# Side-chain replacements in a minibinder against a cation efflux protein

A glutamate ringed by hydrophobic binder side chains marked the site on the target, a cation efflux protein from Peptostreptococcaceae (possibly one domain of it). It belonged to a charge-rich helix that followed a largely nonpolar one, and an 85-residue, two-helix minibinder lay against both.

Target sequence: MAIFVAKVGISILISSVNELMDVSVDEEEIKELKFIVADTEGVKNLGDIKTRKHGAMAYVDLTICVDENLTVKQGHDIATKLEKHIIKHMEFVKGITVHVEPCTNCQGNKCNN

Starting binder: HHFKIFLASLHPYLLLELHKMAKRRVEGIKEEVRRRIRELEERGELNMESFMRVLREGREKKKAAVASYIKIHLSLQSKFIYLLN

The predicted pose of the binder on its target:
């Protein structure tokens, strides 16, 4: 009797903790990403953001555009800087992929890609 | 003997109600974060620092709520095991 009750209780606890911590990225967390991108030097605009979560951890794919006249190394360095900045401020982010594109539709400091 | 069987059959329902209470508290924390951000926006006080602070405080409250749930769950589990022995 007691062994079965213990197994059921532990199973429910594990399942419950996973559900309570497994939160899809919401509107506020997307805004947090946007603020971090805007604070990163060299990024001209932010494109698509794709996120997924596993428990308390999140994986983020995002697209940025940079000055089209930059070298590949310069674009990569900006992406690396952004990645480090995101991990610094959003510790629940386990993995991040930054896709870099040249900005081609700029008006002032804002670009559409 | 019948009492122990009755207690064992109630055990999962009590744990599920505890889970529902924890879930409502987590959702309440999310709504509080949204409200605080909206209030900052309306006052013109929303910037990177204030936004990040509200989000960090919300995440800490969520961690505390989940930690409290774990403690209560384990306490209830221990009491059930004791009563069934």

All structures and binding outcomes here were computed rather than measured. Each step altered the best design so far, called the parent, and only predicted improvements were carried forward.

## Step 1: I37L, R59L and Q77W

In binder helix 1, Ile37 grazed target Glu28. In helix 2, Arg59 paired with target Glu32 and touched Phe92, while Gln77 hydrogen-bonded to the target backbone at Val5 and Ala6. These replacements were expected to lower affinity. No reliable pose emerged, leaving the cause unclear.

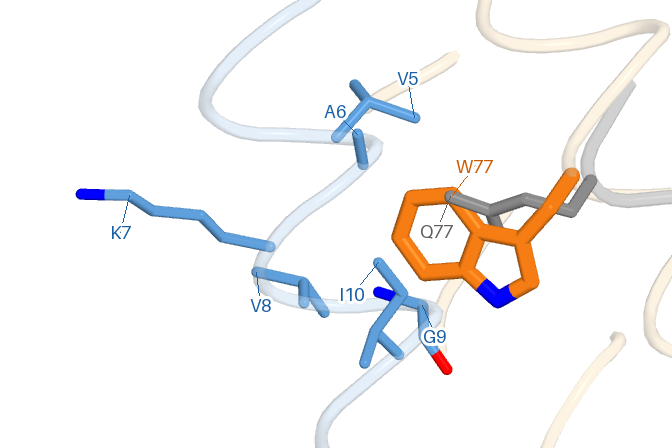
Q77W overlaid on the parent's pose near target Val5 through Ile10, with the old side chain gray, the new one orange and target residues blue. In every panel, a dashed line is a polar contact in that particular model; the description keeps to bonds found in a majority of the models.

## Step 2: H19K and I81E

Binder His19 hydrogen-bonded to target Ser16 and Glu19, and binder Ile81 rested on target Ala6. The pair left predicted affinity as it was. Lys19 formed a salt bridge with target Glu19, perhaps offsetting the lost hydrogen bonds, while Glu81 made little contact.

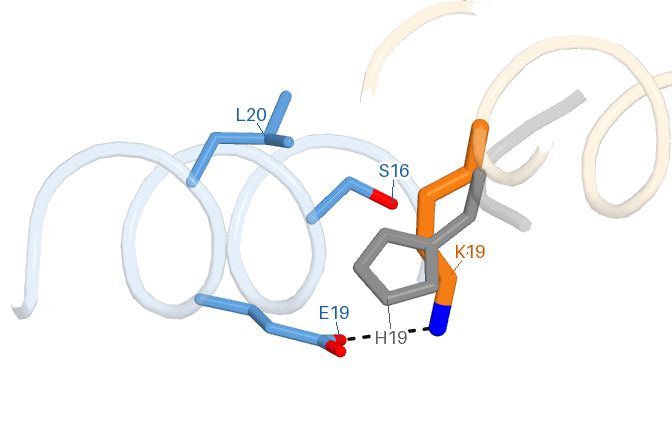
H19K beside target Ser16, Glu19 and Leu20.

## Step 3: N85E

The binder's terminal Asn85 brushed target Ala2. According to the prediction, the variant bound no differently from the parent. Glu85 found no lasting partner, suggesting that this end contributed little.

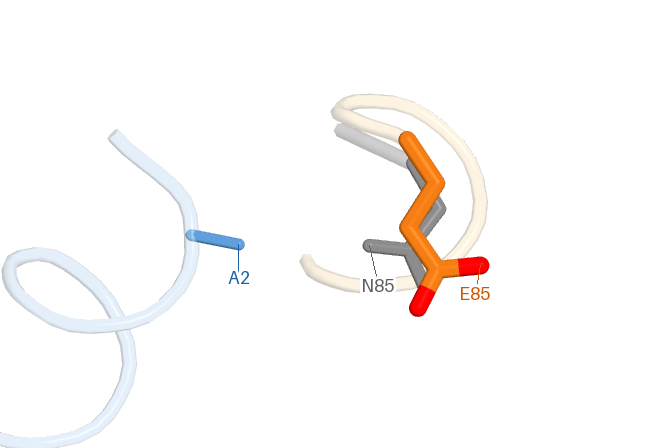
N85E near target Ala2.

## Step 4: L84V

Leu84, at the end of binder helix 2, lay against target Val5. L84V was expected to leave affinity intact. Valine touched target Ala2 instead, apparently trading one small nonpolar contact for another.

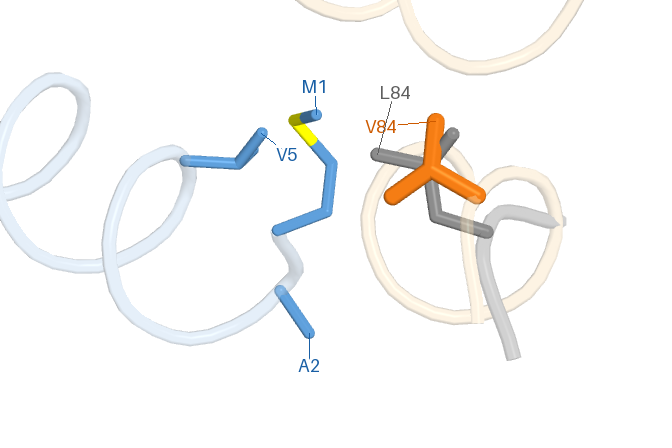
L84V with target Met1, Ala2 and Val5.

## Step 5: R59S

Binder Arg59 formed a salt bridge with target Glu32 and leaned on Phe92. R59S weakened predicted affinity. The variant could not be placed reliably, but serine was probably too short to reach either partner.

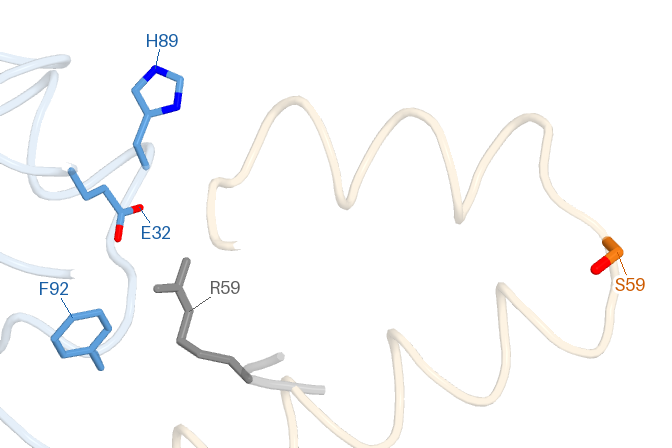
R59S overlaid on the parent's pose near target Glu32, His89 and Phe92.

## Step 6: V66R and H73F

In binder helix 2, Val66 touched target Leu20 and Met21, while His73 hydrogen-bonded to the backbone of target Gly9. The variant was predicted to bind worse than the parent and had no dependable pose. Placing charge in a nonpolar patch or removing the hydrogen bond could have been responsible.

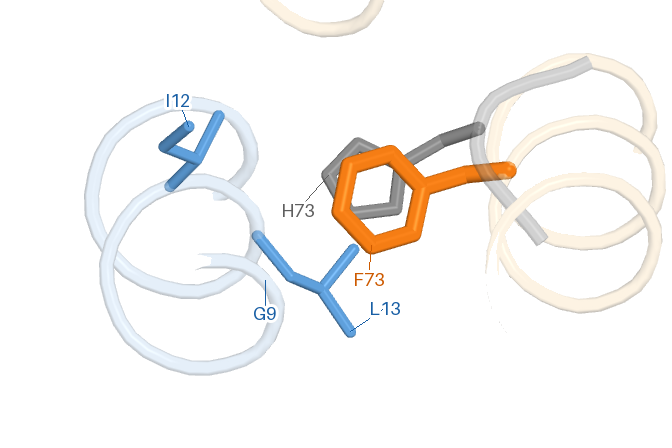
H73F beside target Gly9, Ile12 and Leu13.

## Step 7: E41I and I70W

Binder Glu41 scarcely reached target Lys31, while binder Ile70 sat against target Val17. These replacements were expected to lower affinity sharply. The model settled on no clear pose. Tryptophan may have crowded the helices, although its effect was not isolated.

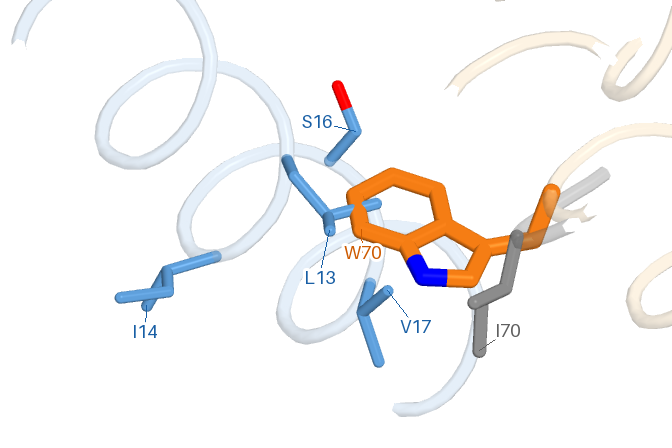
I70W overlaid on the parent's pose near target Leu13, Ile14, Ser16 and Val17.

## Step 8: L15A and F51H

Leu15 in binder helix 1 touched target Ile12, and Phe51 in helix 2 lay among target Glu28, Lys31, Glu32 and Phe35. The pair improved predicted affinity and was carried forward. Ala15 still reached Ile12, while His51 kept the same neighbors and hydrogen-bonded to Glu28. A polar ring plausibly suited these charged surroundings, though either replacement could have supplied the gain.

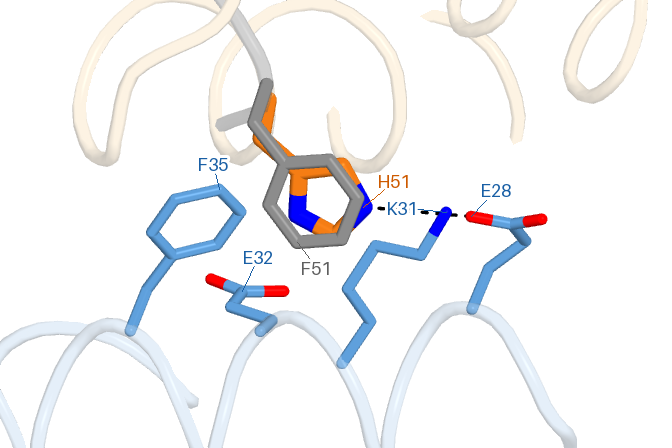
F51H among target Glu28, Lys31, Glu32 and Phe35.

## Step 9: H11R

His11 in binder helix 1 rested on target Val5. According to the prediction, H11R bound worse than the parent. Arginine added a hydrogen bond to the Val5 backbone, but binder Ala8 and Ala15 lost their contacts with target Met1 and Ile12. The longer side chain may have shifted the helix.

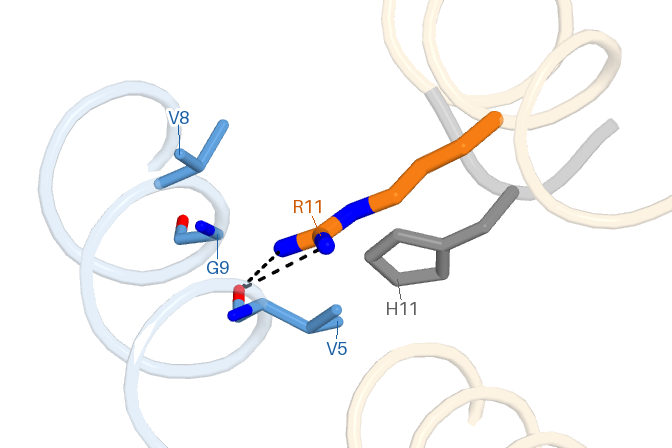
H11R near target Val5, Val8 and Gly9.

## Step 10: M52T and R59F

Binder Met52 touched target Glu32 and His89, whereas binder Arg59 now only skimmed the target. The replacements were expected to leave affinity intact. Thr52 hydrogen-bonded to Glu32, and Phe59 met target Met21 and Glu91. Unlike serine, phenylalanine perhaps had enough bulk to remain useful there.

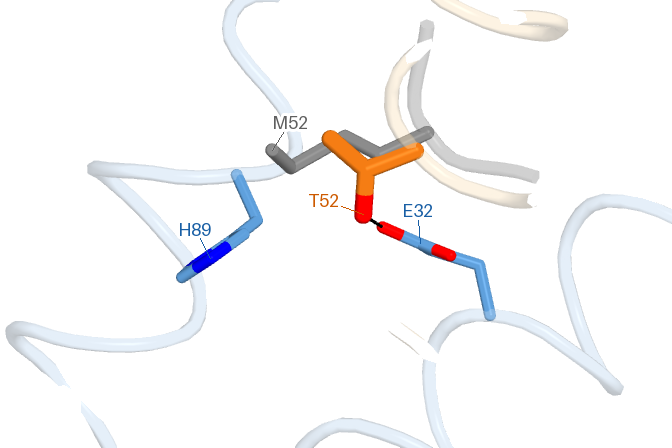
M52T beside target Glu32 and His89.

## Step 11: R34A and I70L

Binder Arg34 grazed target Glu28, and binder Ile70 contacted target Val17. The pair weakened predicted affinity. Ala34 made no stable contact, and Leu70 turned to target Leu13. Leaving Val17, or removing positive charge near an acidic surface, might explain the decline.

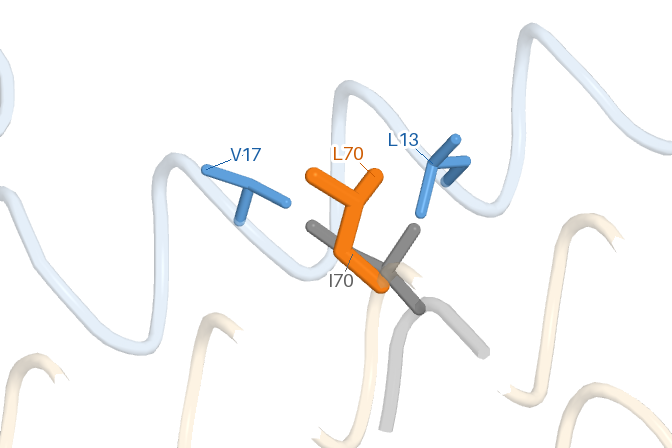
I70L with target Leu13 and Val17.

## Step 12: I5V, H11S and I70F

The binder's Ile5 brushed target Met1, its His11 touched target Val5, and its Ile70 met target Val17. The variant was predicted to bind worse than the parent. Both shortened side chains loosened their contacts, and Phe70 moved to target Leu13. This again suggested that isoleucine's shape suited position 70, though it was never replaced alone.

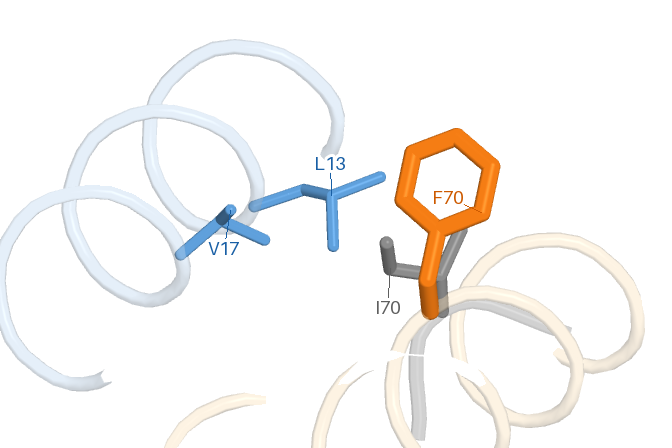
I70F with target Leu13 and Val17.

## Step 13: I72A

Ile72 in binder helix 2 had no consistent target contact. I72A was expected to preserve affinity. Alanine had none either, so the position probably lay outside the interface.

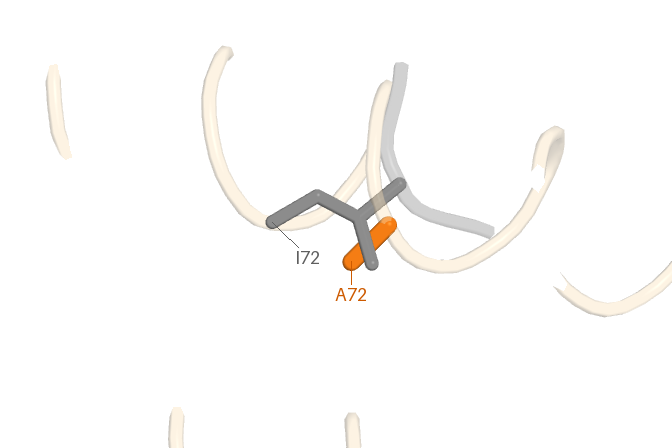
I72A, with no target residue close enough to be drawn.

## Step 14: L55M

Leu55 in binder helix 2 lay against target Glu28 and Glu32. L55M greatly improved predicted affinity and was carried forward. Methionine kept both contacts and also reached target Glu29, while binder Lys30 gained a hydrogen bond to target Ser24. The flexible, unbranched side chain probably fitted better along the glutamates' methylene groups, even though binder His51 lost its hydrogen bond.

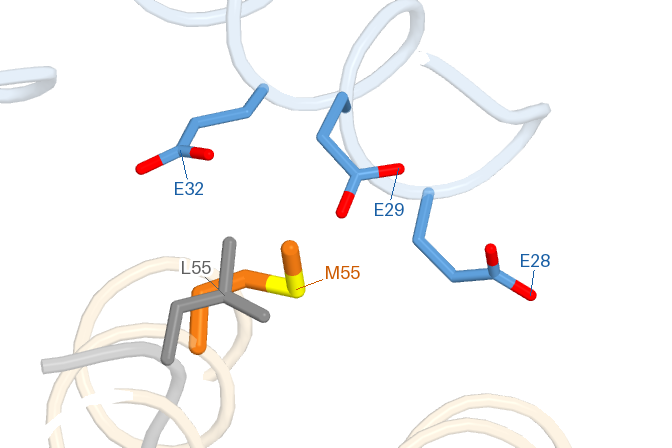
L55M among target Glu28, Glu29 and Glu32.

## Step 15: L46Y, V66I and N85Q

The binder's loop residue Leu46 touched target Phe35, its Val66 met target Met21, and its Asn85 grazed target Ala2. According to the prediction, the variant bound better, and it became the parent. Tyr46 stayed on Phe35, Ile66 spanned target Leu20 and Met21, and Gln85 had no steady partner. Binder Lys30 also formed salt bridges with target Glu28 and Glu29. Fuller packing and charge pairing may both have helped, but no single replacement could be credited.

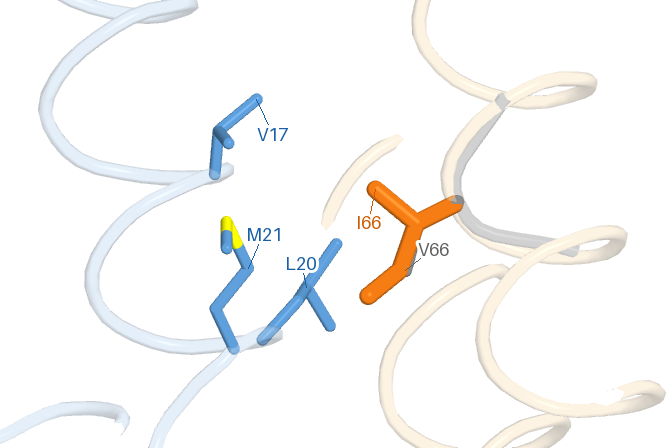
V66I near target Val17, Leu20 and Met21.

## Step 16: M48N, M52N and M55N

These binder methionines lined the target's charged helix from Glu28 to Asp39. Replacing them with asparagine was expected to lower affinity greatly. Asn55 hydrogen-bonded to the Glu28 backbone, but the asparagines missed target Glu29, Ile36 and Asp39, and binder Lys30 lost its salt bridges. Short polar side chains apparently could not cover this surface.

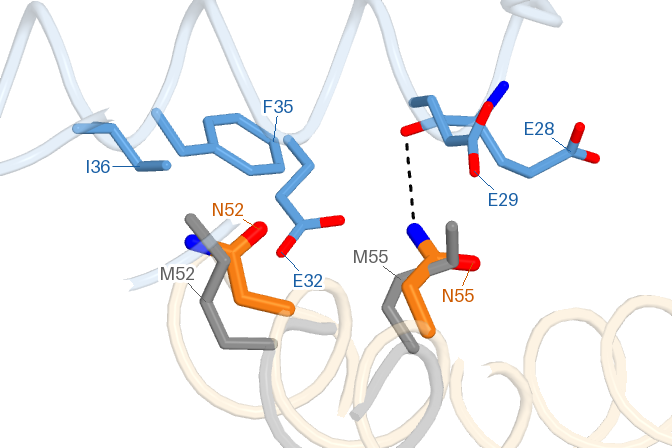
M52N and M55N with target Glu28, Glu29, Glu32, Phe35 and Ile36.

## Step 17: K23L and M52E

Binder Lys23 formed a salt bridge with target Glu19, and binder Met52 rested on target Glu32 and Ile36. The pair severely weakened predicted affinity. Leu23 touched target Leu20 instead, and Glu52 only brushed target His89. Repulsion from Glu32 was a plausible cause, as was the lost salt bridge.

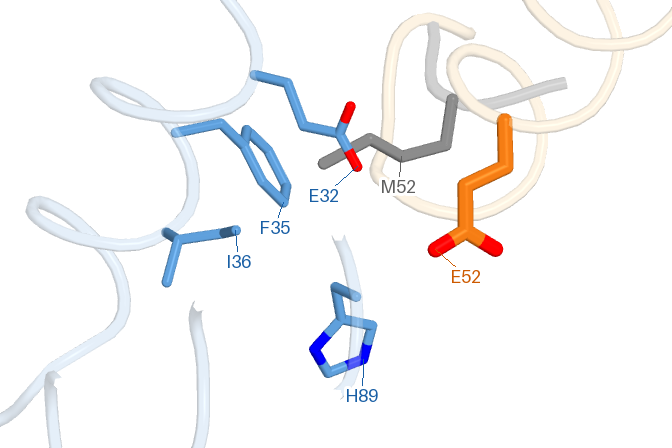
M52E near target Glu32, Phe35, Ile36 and His89.

## The final design

The best design came from step 15 and carried L15A, L46Y, F51H, L55M, V66I and N85Q. It was predicted to bind far better than the start, through a confidently modelled interface.

Final binder: HHFKIFLASLHPYLALELHKMAKRRVEGIKEEVRRRIRELEERGEYNMESHMRVMREGREKKKAAIASYIKIHLSLQSKFIYLLQ

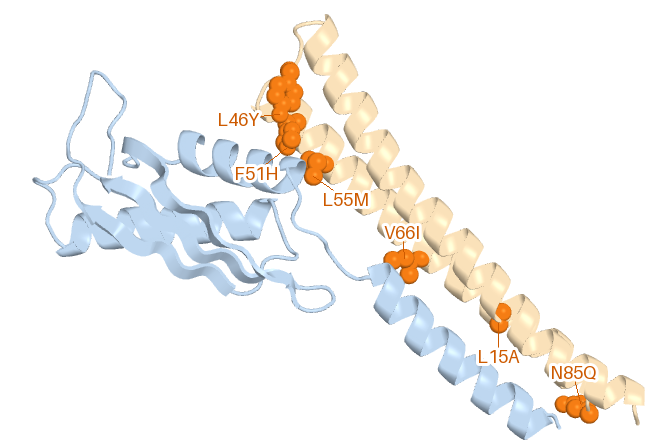
The final complex, with the target pale blue, the binder pale orange and side chains that differ from the start as orange spheres.

## What the target wanted from a binder

Along the target's charged helix, the predictions favored long, flexible nonpolar side chains, most clearly binder Met55, accompanied by Met48 and Met52. The binder's Tyr46 and His51 set rings against target Phe35. Around this patch, binder Lys23, Lys30, Arg34 and Arg59 supplied positive partners for target carboxylates.

Along the nonpolar helix, the favored design placed branched binder Ile66 on target Leu20 and Met21, and Ile70 on target Val17. It kept binder His11 on target Val5, with hydrogen bonds from binder His19, Tyr69, His73 and Gln77. Binder positions 72, 84 and 85 tolerated the replacements tried.

The predictions disfavored arginine at binder position 11 and serine at 59. Less certainly, because other replacements accompanied them, they also argued against leucine or aromatic rings at 70, positive charge at 66, negative charge at 52, and asparagines in place of the methionine row.